An isoleucine on a strand near the end of the target's chain offers a binder both a greasy side chain to cover and a backbone to pair with. It belongs to a DUF2493 domain-containing protein from Pithoviruses, and its partner here is a minibinder of 73 residues. Every structure and every effect on binding below is calculated, and none is measured.

Target sequence: MSRVLVCGDRNWSDRKFLEDYLDKINIDTLIQGDCSGADIMAKDYAERKKIACLSFPALWNEYGNRAGPIRNALMLEEGKPDFVVAFHDDMENSKGSKDMKNKAKKAGLPVVVASHERIYLA

Starting binder: MELIKIVEFDPGSKEMLEFIRKEVKDPIILKIVISQLPIVMGGLPLEFEDDGKAFILRVNKKGKLRIIIFKLN

Backbone model:
């Protein structure tokens, strides 16, 4: 469990919570989609800790509104994570986080939702 | 859901790990659960489902790791 895909709330603001979580798991490679919030915080964390980091920005000019889902598929296919963690306090109301969850589950990958009150497997 | 079992262990004990390995049937879920134990020991509950059961792992006020298991309907 050493290749970790980080996603979550694009408005995630609690850097300490995210970094405390990441400090407690084994990470050889961090994979993130270059979104605001959880993704950028995880990227900053990996840079400071000298952890290998793969960034997958969405190619909006090429794919329009399909760029997000295409980027999410590439993160799984080329990033090859061992599991996904989504930092989110209200995952049920997040359309963007649902796409990654659905794809990861279809691929047989565990999806952890890390919220301030609990962590759970989606 | 119907409560099946509540057990408590010293966090990180051999007995805790043996219990988790016996009760969690899906090897992928087992690997992820074990990887998350340090977060649970830090005070954040973990919830998951496996083999028709729901599990809650949390550290109680006495510092014991409590595992609560329900049968899913």
């Amino acid at each position: 469990m050493s290749r970790v895909l980080v996603c979550g709330d694009r408005n995630w603001s609690d850097r300490k919570f995210l970094e405390d979580y990441l400090d407690k798991i084994n990470i050889d490679t961090l994979i993130q989609g270059d979104c605001s919030g959880a993704d950028i915080m995880a990227k900053d964390y990996a840079e400071r800790k000298k952890i290998a980091c793969l960034s997958f920005p969405a190619l909006w000019n090429e794919y329009g509104n399909r760029a997000g889902p295409i980027r999410n598929a590439l993160m799984l296919e080329e990033g090859k994570p061992d599991f996904v963690v989504a930092f989110h306090d209200d995952m049920e109301n997040s359309k963007g986080s649902k796409d990654m969850k659905n794809k990861a589950k279809k691929a047989g990958l565990p999806v952890v939702v890390a919220s301030h009150e609990r962590i759970y497997l989606a | 859901m119907e409560l099946i079992k509540i057990v408590e262990f010293d966090p990180g004990s051999k007995e805790m790990l043996e219990f988790i390995r016996k009760e969690v049937k899906d090897p992928i879920i087992l690997k992820i659960v074990i990887s998350q134990l340090p977060i649970v020991m830090g005070g954040l509950p973990l919830e998951f489902e496996d083999d028709g059961k729901a599990f809650i792992l949390r550290v109680n006020k006495k510092g014991k790791l409590r595992i609560i298991i329900f049968k899913l309907n």

That isoleucine is the target's I119. In the starting model, the binder's second helix lays I32, Q36 and I39 across a patch that includes target Y21, F83, V112 and I119. The following loop and second strand run alongside target R118 to L121, with binder P45 and E47 making backbone hydrogen bonds. Each mutant is built on the baseline, meaning the best design so far, and judged against it.

What does I39M, in the binder's second helix, do?

Prediction: The modelled interaction gets much weaker, and the swap is dropped. I39 rests against target Y21, K24 and I119, whereas the mutant cannot be placed reliably on the target. The longer, more flexible methionine may fit poorly there, though there are no new contacts to confirm it.

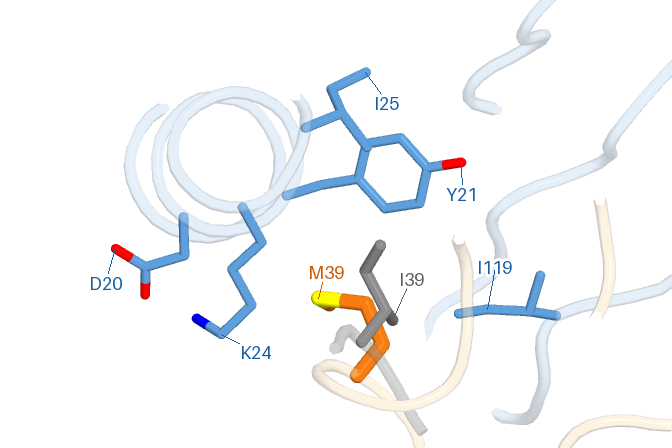
Binder I39M beside target Y21, K24 and I119, with the old side chain gray, the new one orange and target residues blue. Throughout, dashed lines are the polar contacts of just the one model drawn; the text follows the consensus of the predictions, so the two can differ.

And I39V, at the same position?

Prediction: This mutant comes out ahead and becomes the baseline. Valine still meets target Y21, K24 and I119, and binder P38 now reaches K24 too. Losing a carbon while keeping the branched shape may let the helix settle closer.

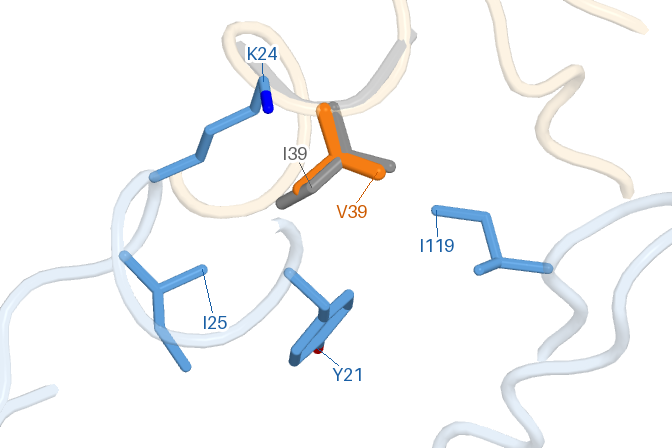
Binder I39V among target Y21, K24, I25 and I119.

What follows from P45D and L46D together, where the binder's loop enters its second strand?

Prediction: The pair is strongly disfavored by the calculation and is discarded. Binder P45 lies against target R118 and L46 against I119, but the mutant has no trustworthy bound arrangement. Burying a charge beside I119 is plausibly costly, although neither swap can be blamed alone.

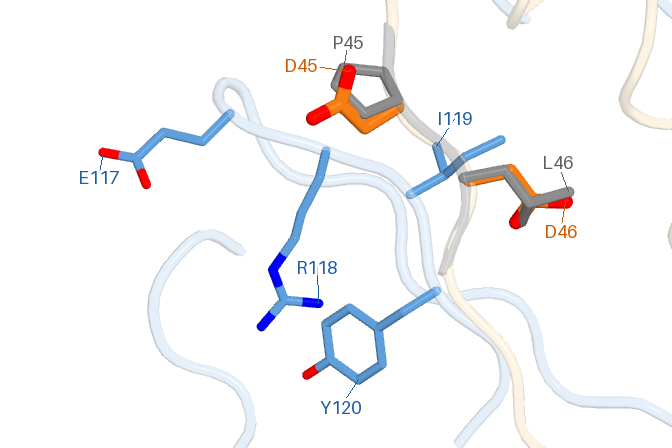
Binder P45D and L46D, laid onto the earlier design's pose, near target R118, I119 and Y120.

How does Q36V, in the second helix, fare?

Prediction: Predicted affinity is far lower, so glutamine stays. Q36 hydrogen-bonds to target Y21 and touches Y21, V112 and I119; valine retains only I119. Binder I32 also loses target M1 and V112, though I29 picks up target L121. Valine seems too short to span this site, and its side chain cannot hydrogen-bond.

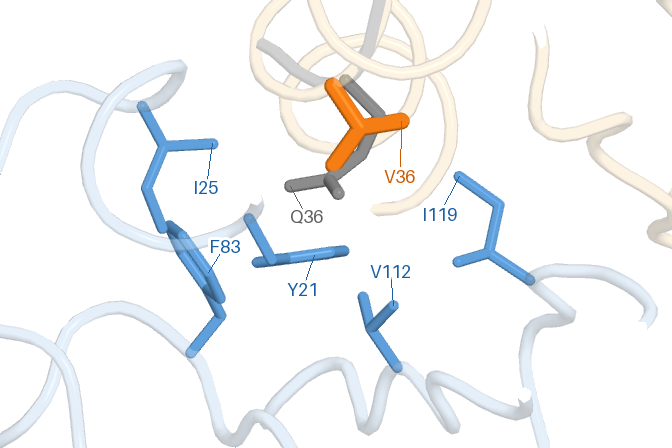
Binder Q36V facing target Y21, V112 and I119.

What if the loop takes P45Y alone?

Prediction: It falls far behind in the prediction, and proline is retained. Tyrosine preserves the contact with target R118 and the backbone bond to I119, but other contacts go: binder Q36 with I119, V39 with K24, and L44 with R118. Proline's rigid ring may hold the loop in a shape that positions its neighbors.

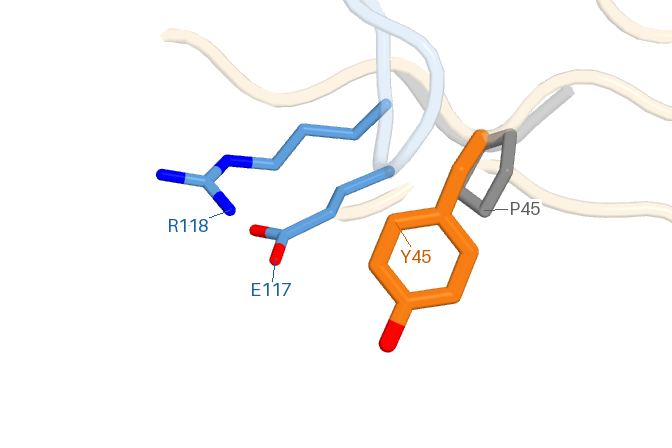
Binder P45Y next to target E117 and R118.

Does L46I, an exchange of isomers in the second strand, matter?

Prediction: The swap is predicted to be deleterious and is not kept. Both side chains touch target I119, so the contacts leave the loss unexplained.

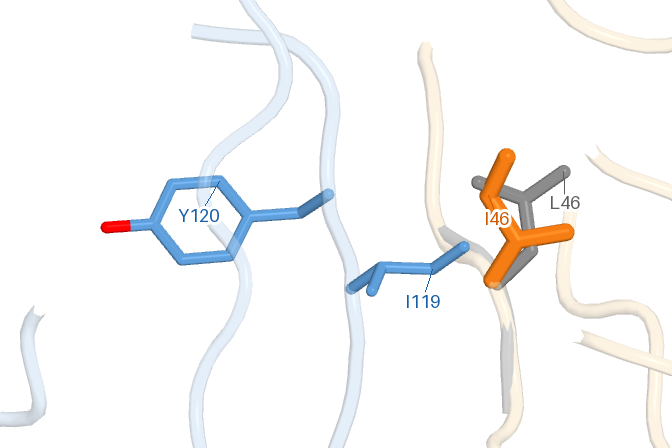
Binder L46I alongside target I119 and Y120.

What comes of I32F, which puts a ring on the second helix?

Prediction: The modelled interaction weakens, leaving the baseline as it is. Phenylalanine keeps isoleucine's contacts with target F83, P110, V112 and L121 but not M1. Binder K31 and S35 also lose M1, and Q36 stops resting on target Y21, while I29 gains target L121. The bulkier ring may nudge the helix out of place.

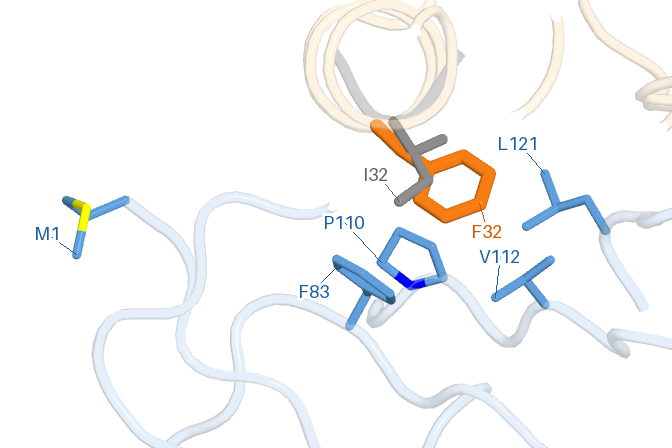
Binder I32F amid target F83, P110, V112 and L121.

How about I28M, a turn earlier in that helix?

Prediction: This swap is predicted to be neutral, and I28 remains. Either residue leans on target P110, suggesting that this edge of the interface accepts more than one hydrophobic shape.

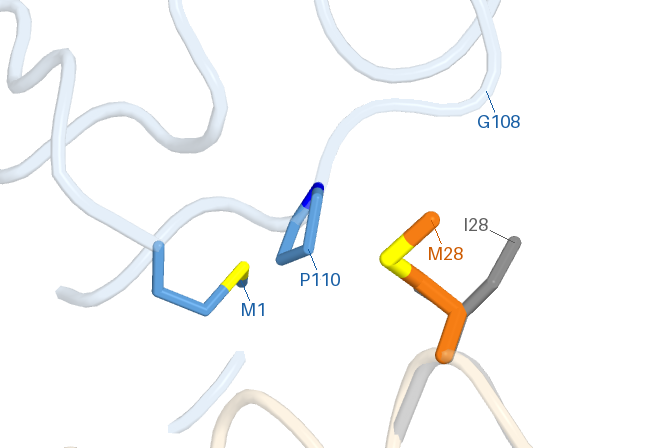
Binder I28M near target M1, G108 and P110.

What happens with S35E, which adds a charge to the same helix?

Prediction: The calculation disfavors it, and it is set aside. Serine touches target M1, whereas glutamate only grazes target I25 and F83, and binder I32 loses M1 as well. A carboxylate probably gains little beside those nonpolar side chains.

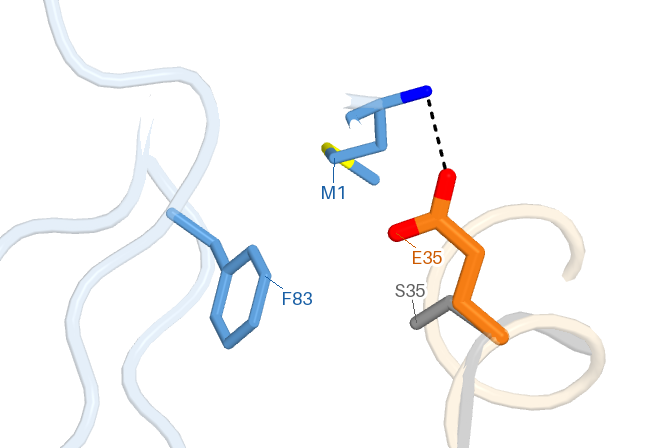
Binder S35E with target M1 and F83.

And if that position takes S35I?

Prediction: Predicted affinity is higher, and I35 joins the baseline. Isoleucine sits against target I25 and F83. The contacts of binder positions 31, 32 and 35 with target M1 disappear, as does that of P38 with target K24. Covering the hydrophobic pair apparently outweighs those losses in this background.

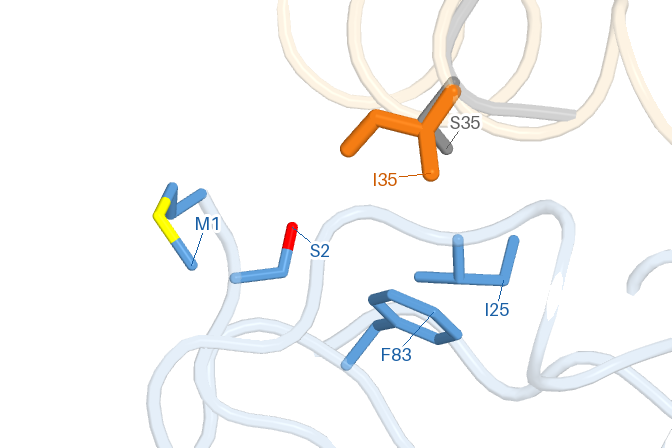
Binder S35I beside target M1, I25 and F83.

What does L44Q do in the binder's loop?

Prediction: It is predicted to be strongly deleterious, so leucine stays. L44 lies across target F17, R118 and I119. Glutamine keeps only F17 of these and adds a hydrogen bond to the backbone of target S115, which seems poor payment for the lost nonpolar contact.

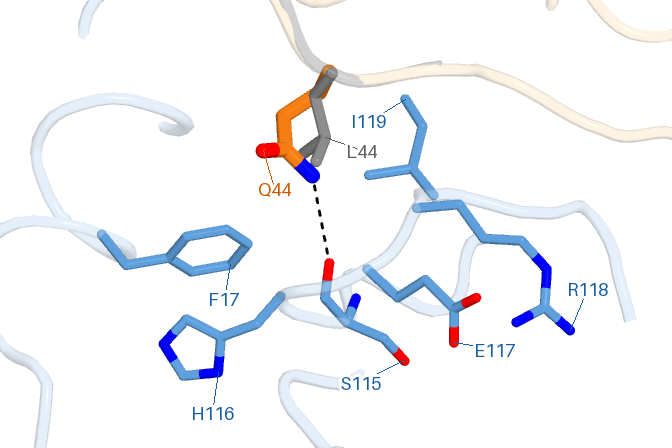
Binder L44Q among target F17, S115, R118 and I119.

What about K64S, in the binder's fourth strand?

Prediction: The swap is favored by the calculation and carried forward. Neither lysine nor serine has a lasting contact with the target, so the interface offers no explanation.

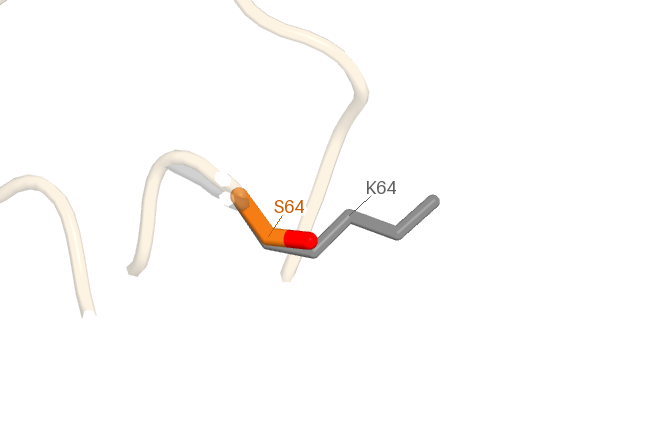
Binder K64S, with no target residue close enough to draw.

How do L46M in the second strand and I68K in the fourth fare together?

Prediction: The modelled interaction gets stronger, and both enter the baseline. Methionine keeps leucine's contact with target I119 and extends to L121, while position 68 engages the target neither before nor after. The added reach is a plausible cause, but no mutant separates the two swaps.

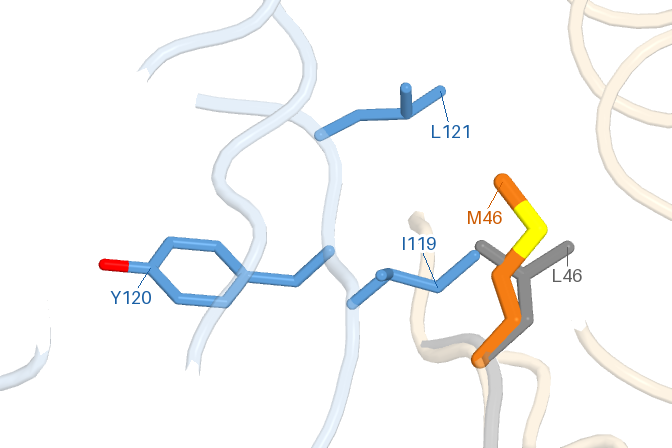
Binder L46M along target I119, Y120 and L121.

What results from pairing I32V with V39R on the second helix?

Prediction: This mutant comes out far behind and is dropped. In the baseline, I32 covers target F83, P110, V112 and L121, and V39 meets Y21, K24 and I119; the mutant finds no dependable placement. Valine may underfill the first site, arginine may crowd the second beside the positive K24, or both.

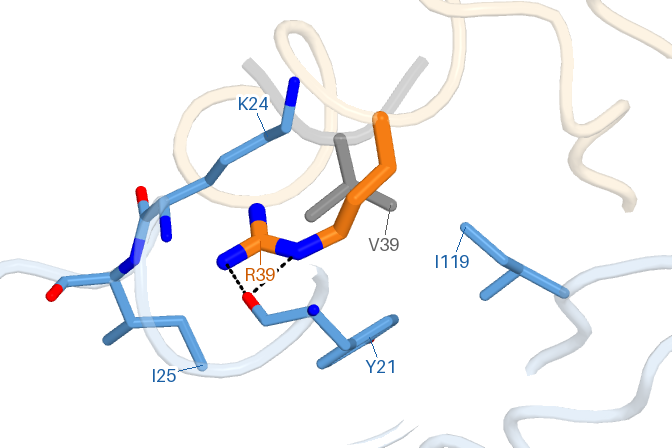
Binder V39R near target Y21, K24 and I119.

Where does Q36F, on the same helix, leave the design?

Prediction: Predicted affinity is lower, and Q36 is kept. The ring touches target Y21, I25, F83, V85 and V112, but gives up I119 and the hydrogen bond to Y21. Binder L44 gains target Y21, while I32 loses V112 and M46 loses L121. Taken with Q36V, this suggests that glutamine's polar tip and slender reach are worth more than extra hydrophobic surface.

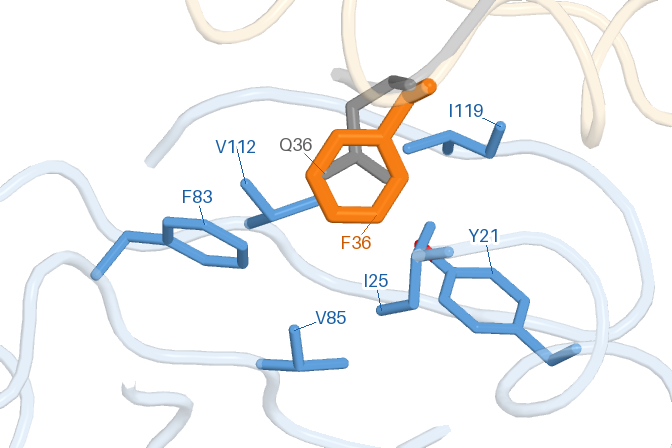
Binder Q36F facing target Y21, I25, F83, V85 and V112.

What if I35S and S64K restore two starting residues?

Prediction: The pair is predicted to be about neutral, and the baseline keeps I35 and S64. Serine 35 trades target I25 and F83 for M1, binder K31 and I32 regain M1, and P38 regains target K24. Position 64 still makes no stable contact. The contacts do not explain why undoing two gains costs so little, but neither swap appears essential in this background.

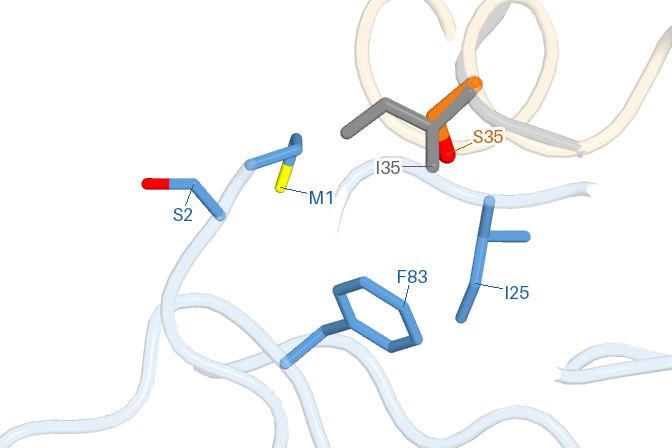
Binder I35S with target M1, I25 and F83.

What is the effect of E47S, in the second strand?

Prediction: The modelled interaction is essentially unchanged, and E47 stays. Glutamate's salt bridge to target R118 gives way to a hydrogen bond from serine, while the backbone bonds to target I119 and L121 persist. The strand pairing probably matters more here than the charge.

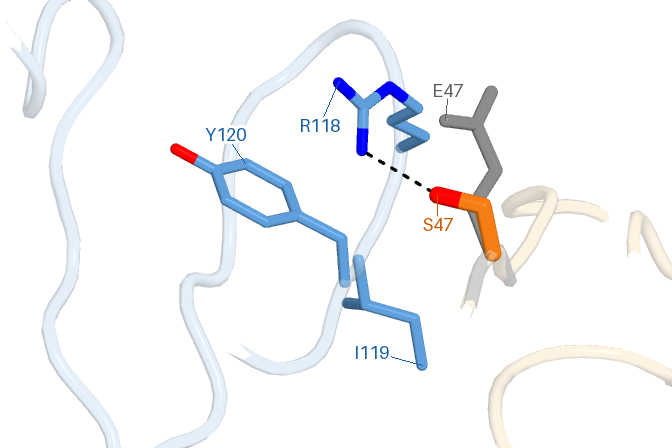
Binder E47S beside target R118, I119 and Y120.

How does the design respond to L44Y in the loop with M46W in the strand?

Prediction: The pair is disfavored by the calculation and left out. Tyrosine keeps target F17 and I119, loses R118 and hydrogen-bonds to D20; tryptophan keeps I119 and L121. Binder P38 and E47 gain contacts, but I35 loses target I25, and Q36 loses V112 and I119. The combined bulk may lever the helix away.

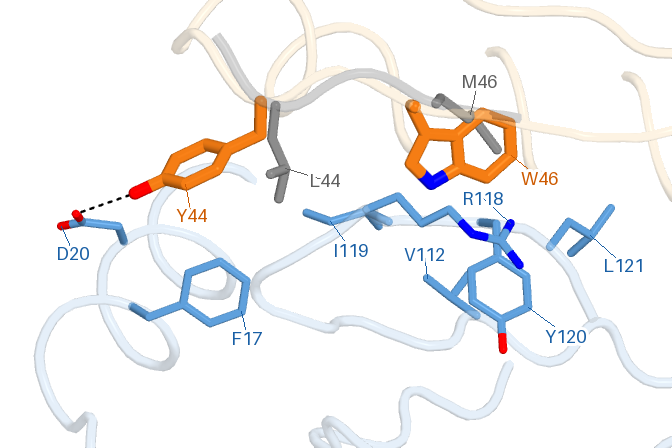
Binder L44Y and M46W near target F17, D20, I119 and L121.

What do V39W in the helix and P45W in the loop do together?

Prediction: Predicted affinity falls sharply, and neither is adopted. V39 nestles against target Y21, K24 and I119, and P45 against R118, but the mutant yields no reliable complex. Either swap could be responsible, since larger residues at each position also fare badly alone.

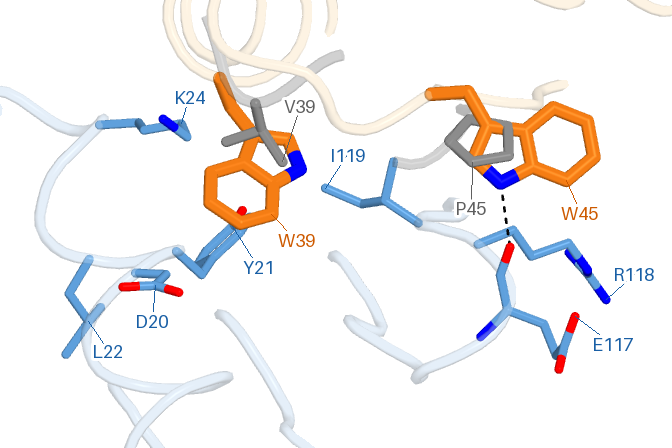
Binder V39W and P45W with target Y21, K24, R118 and I119.

The best design overall carries S35I, I39V, L46M, K64S and I68K. It comes out far ahead of the start in the prediction, and its interface is modelled with confidence.

Final binder: MELIKIVEFDPGSKEMLEFIRKEVKDPIILKIVIIQLPVVMGGLPMEFEDDGKAFILRVNKKGSLRIKIFKLN

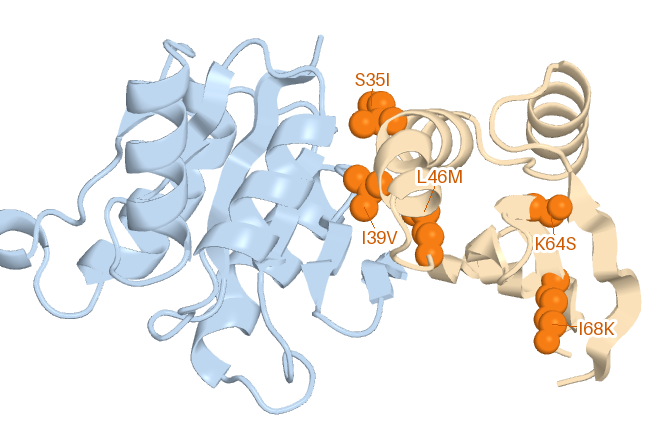
The whole final complex, with the target pale blue, the binder pale orange and side chains that differ from the start as orange spheres.

What, then, does this target want from a binder? The predictions favor a helix with modestly sized, mostly hydrophobic side chains. Isoleucine at binder position 32 covers target F83, P110, V112 and L121, glutamine at 36 hydrogen-bonds to Y21, and a small valine at 39 fits against Y21, K24 and I119. Isoleucine suits position 35, beside target I25 and F83, although its advantage over serine is not seen in every comparison.

Along the target's strand, the predictions favor leucine at binder position 44, proline at 45, and backbone pairing with target I119 and L121. Methionine at 46 is favored in company with lysine at 68. Position 28 tolerates methionine and 47 tolerates serine.

The calculations argue against larger residues at 32, 39 and 45, glutamate at 35, glutamine at 44, paired acids at 45 and 46, paired aromatics at 44 and 46, and even isoleucine at 46. They also disfavor trading the hydrogen bond at 36 for a purely hydrophobic side chain, including one that touches more of the target.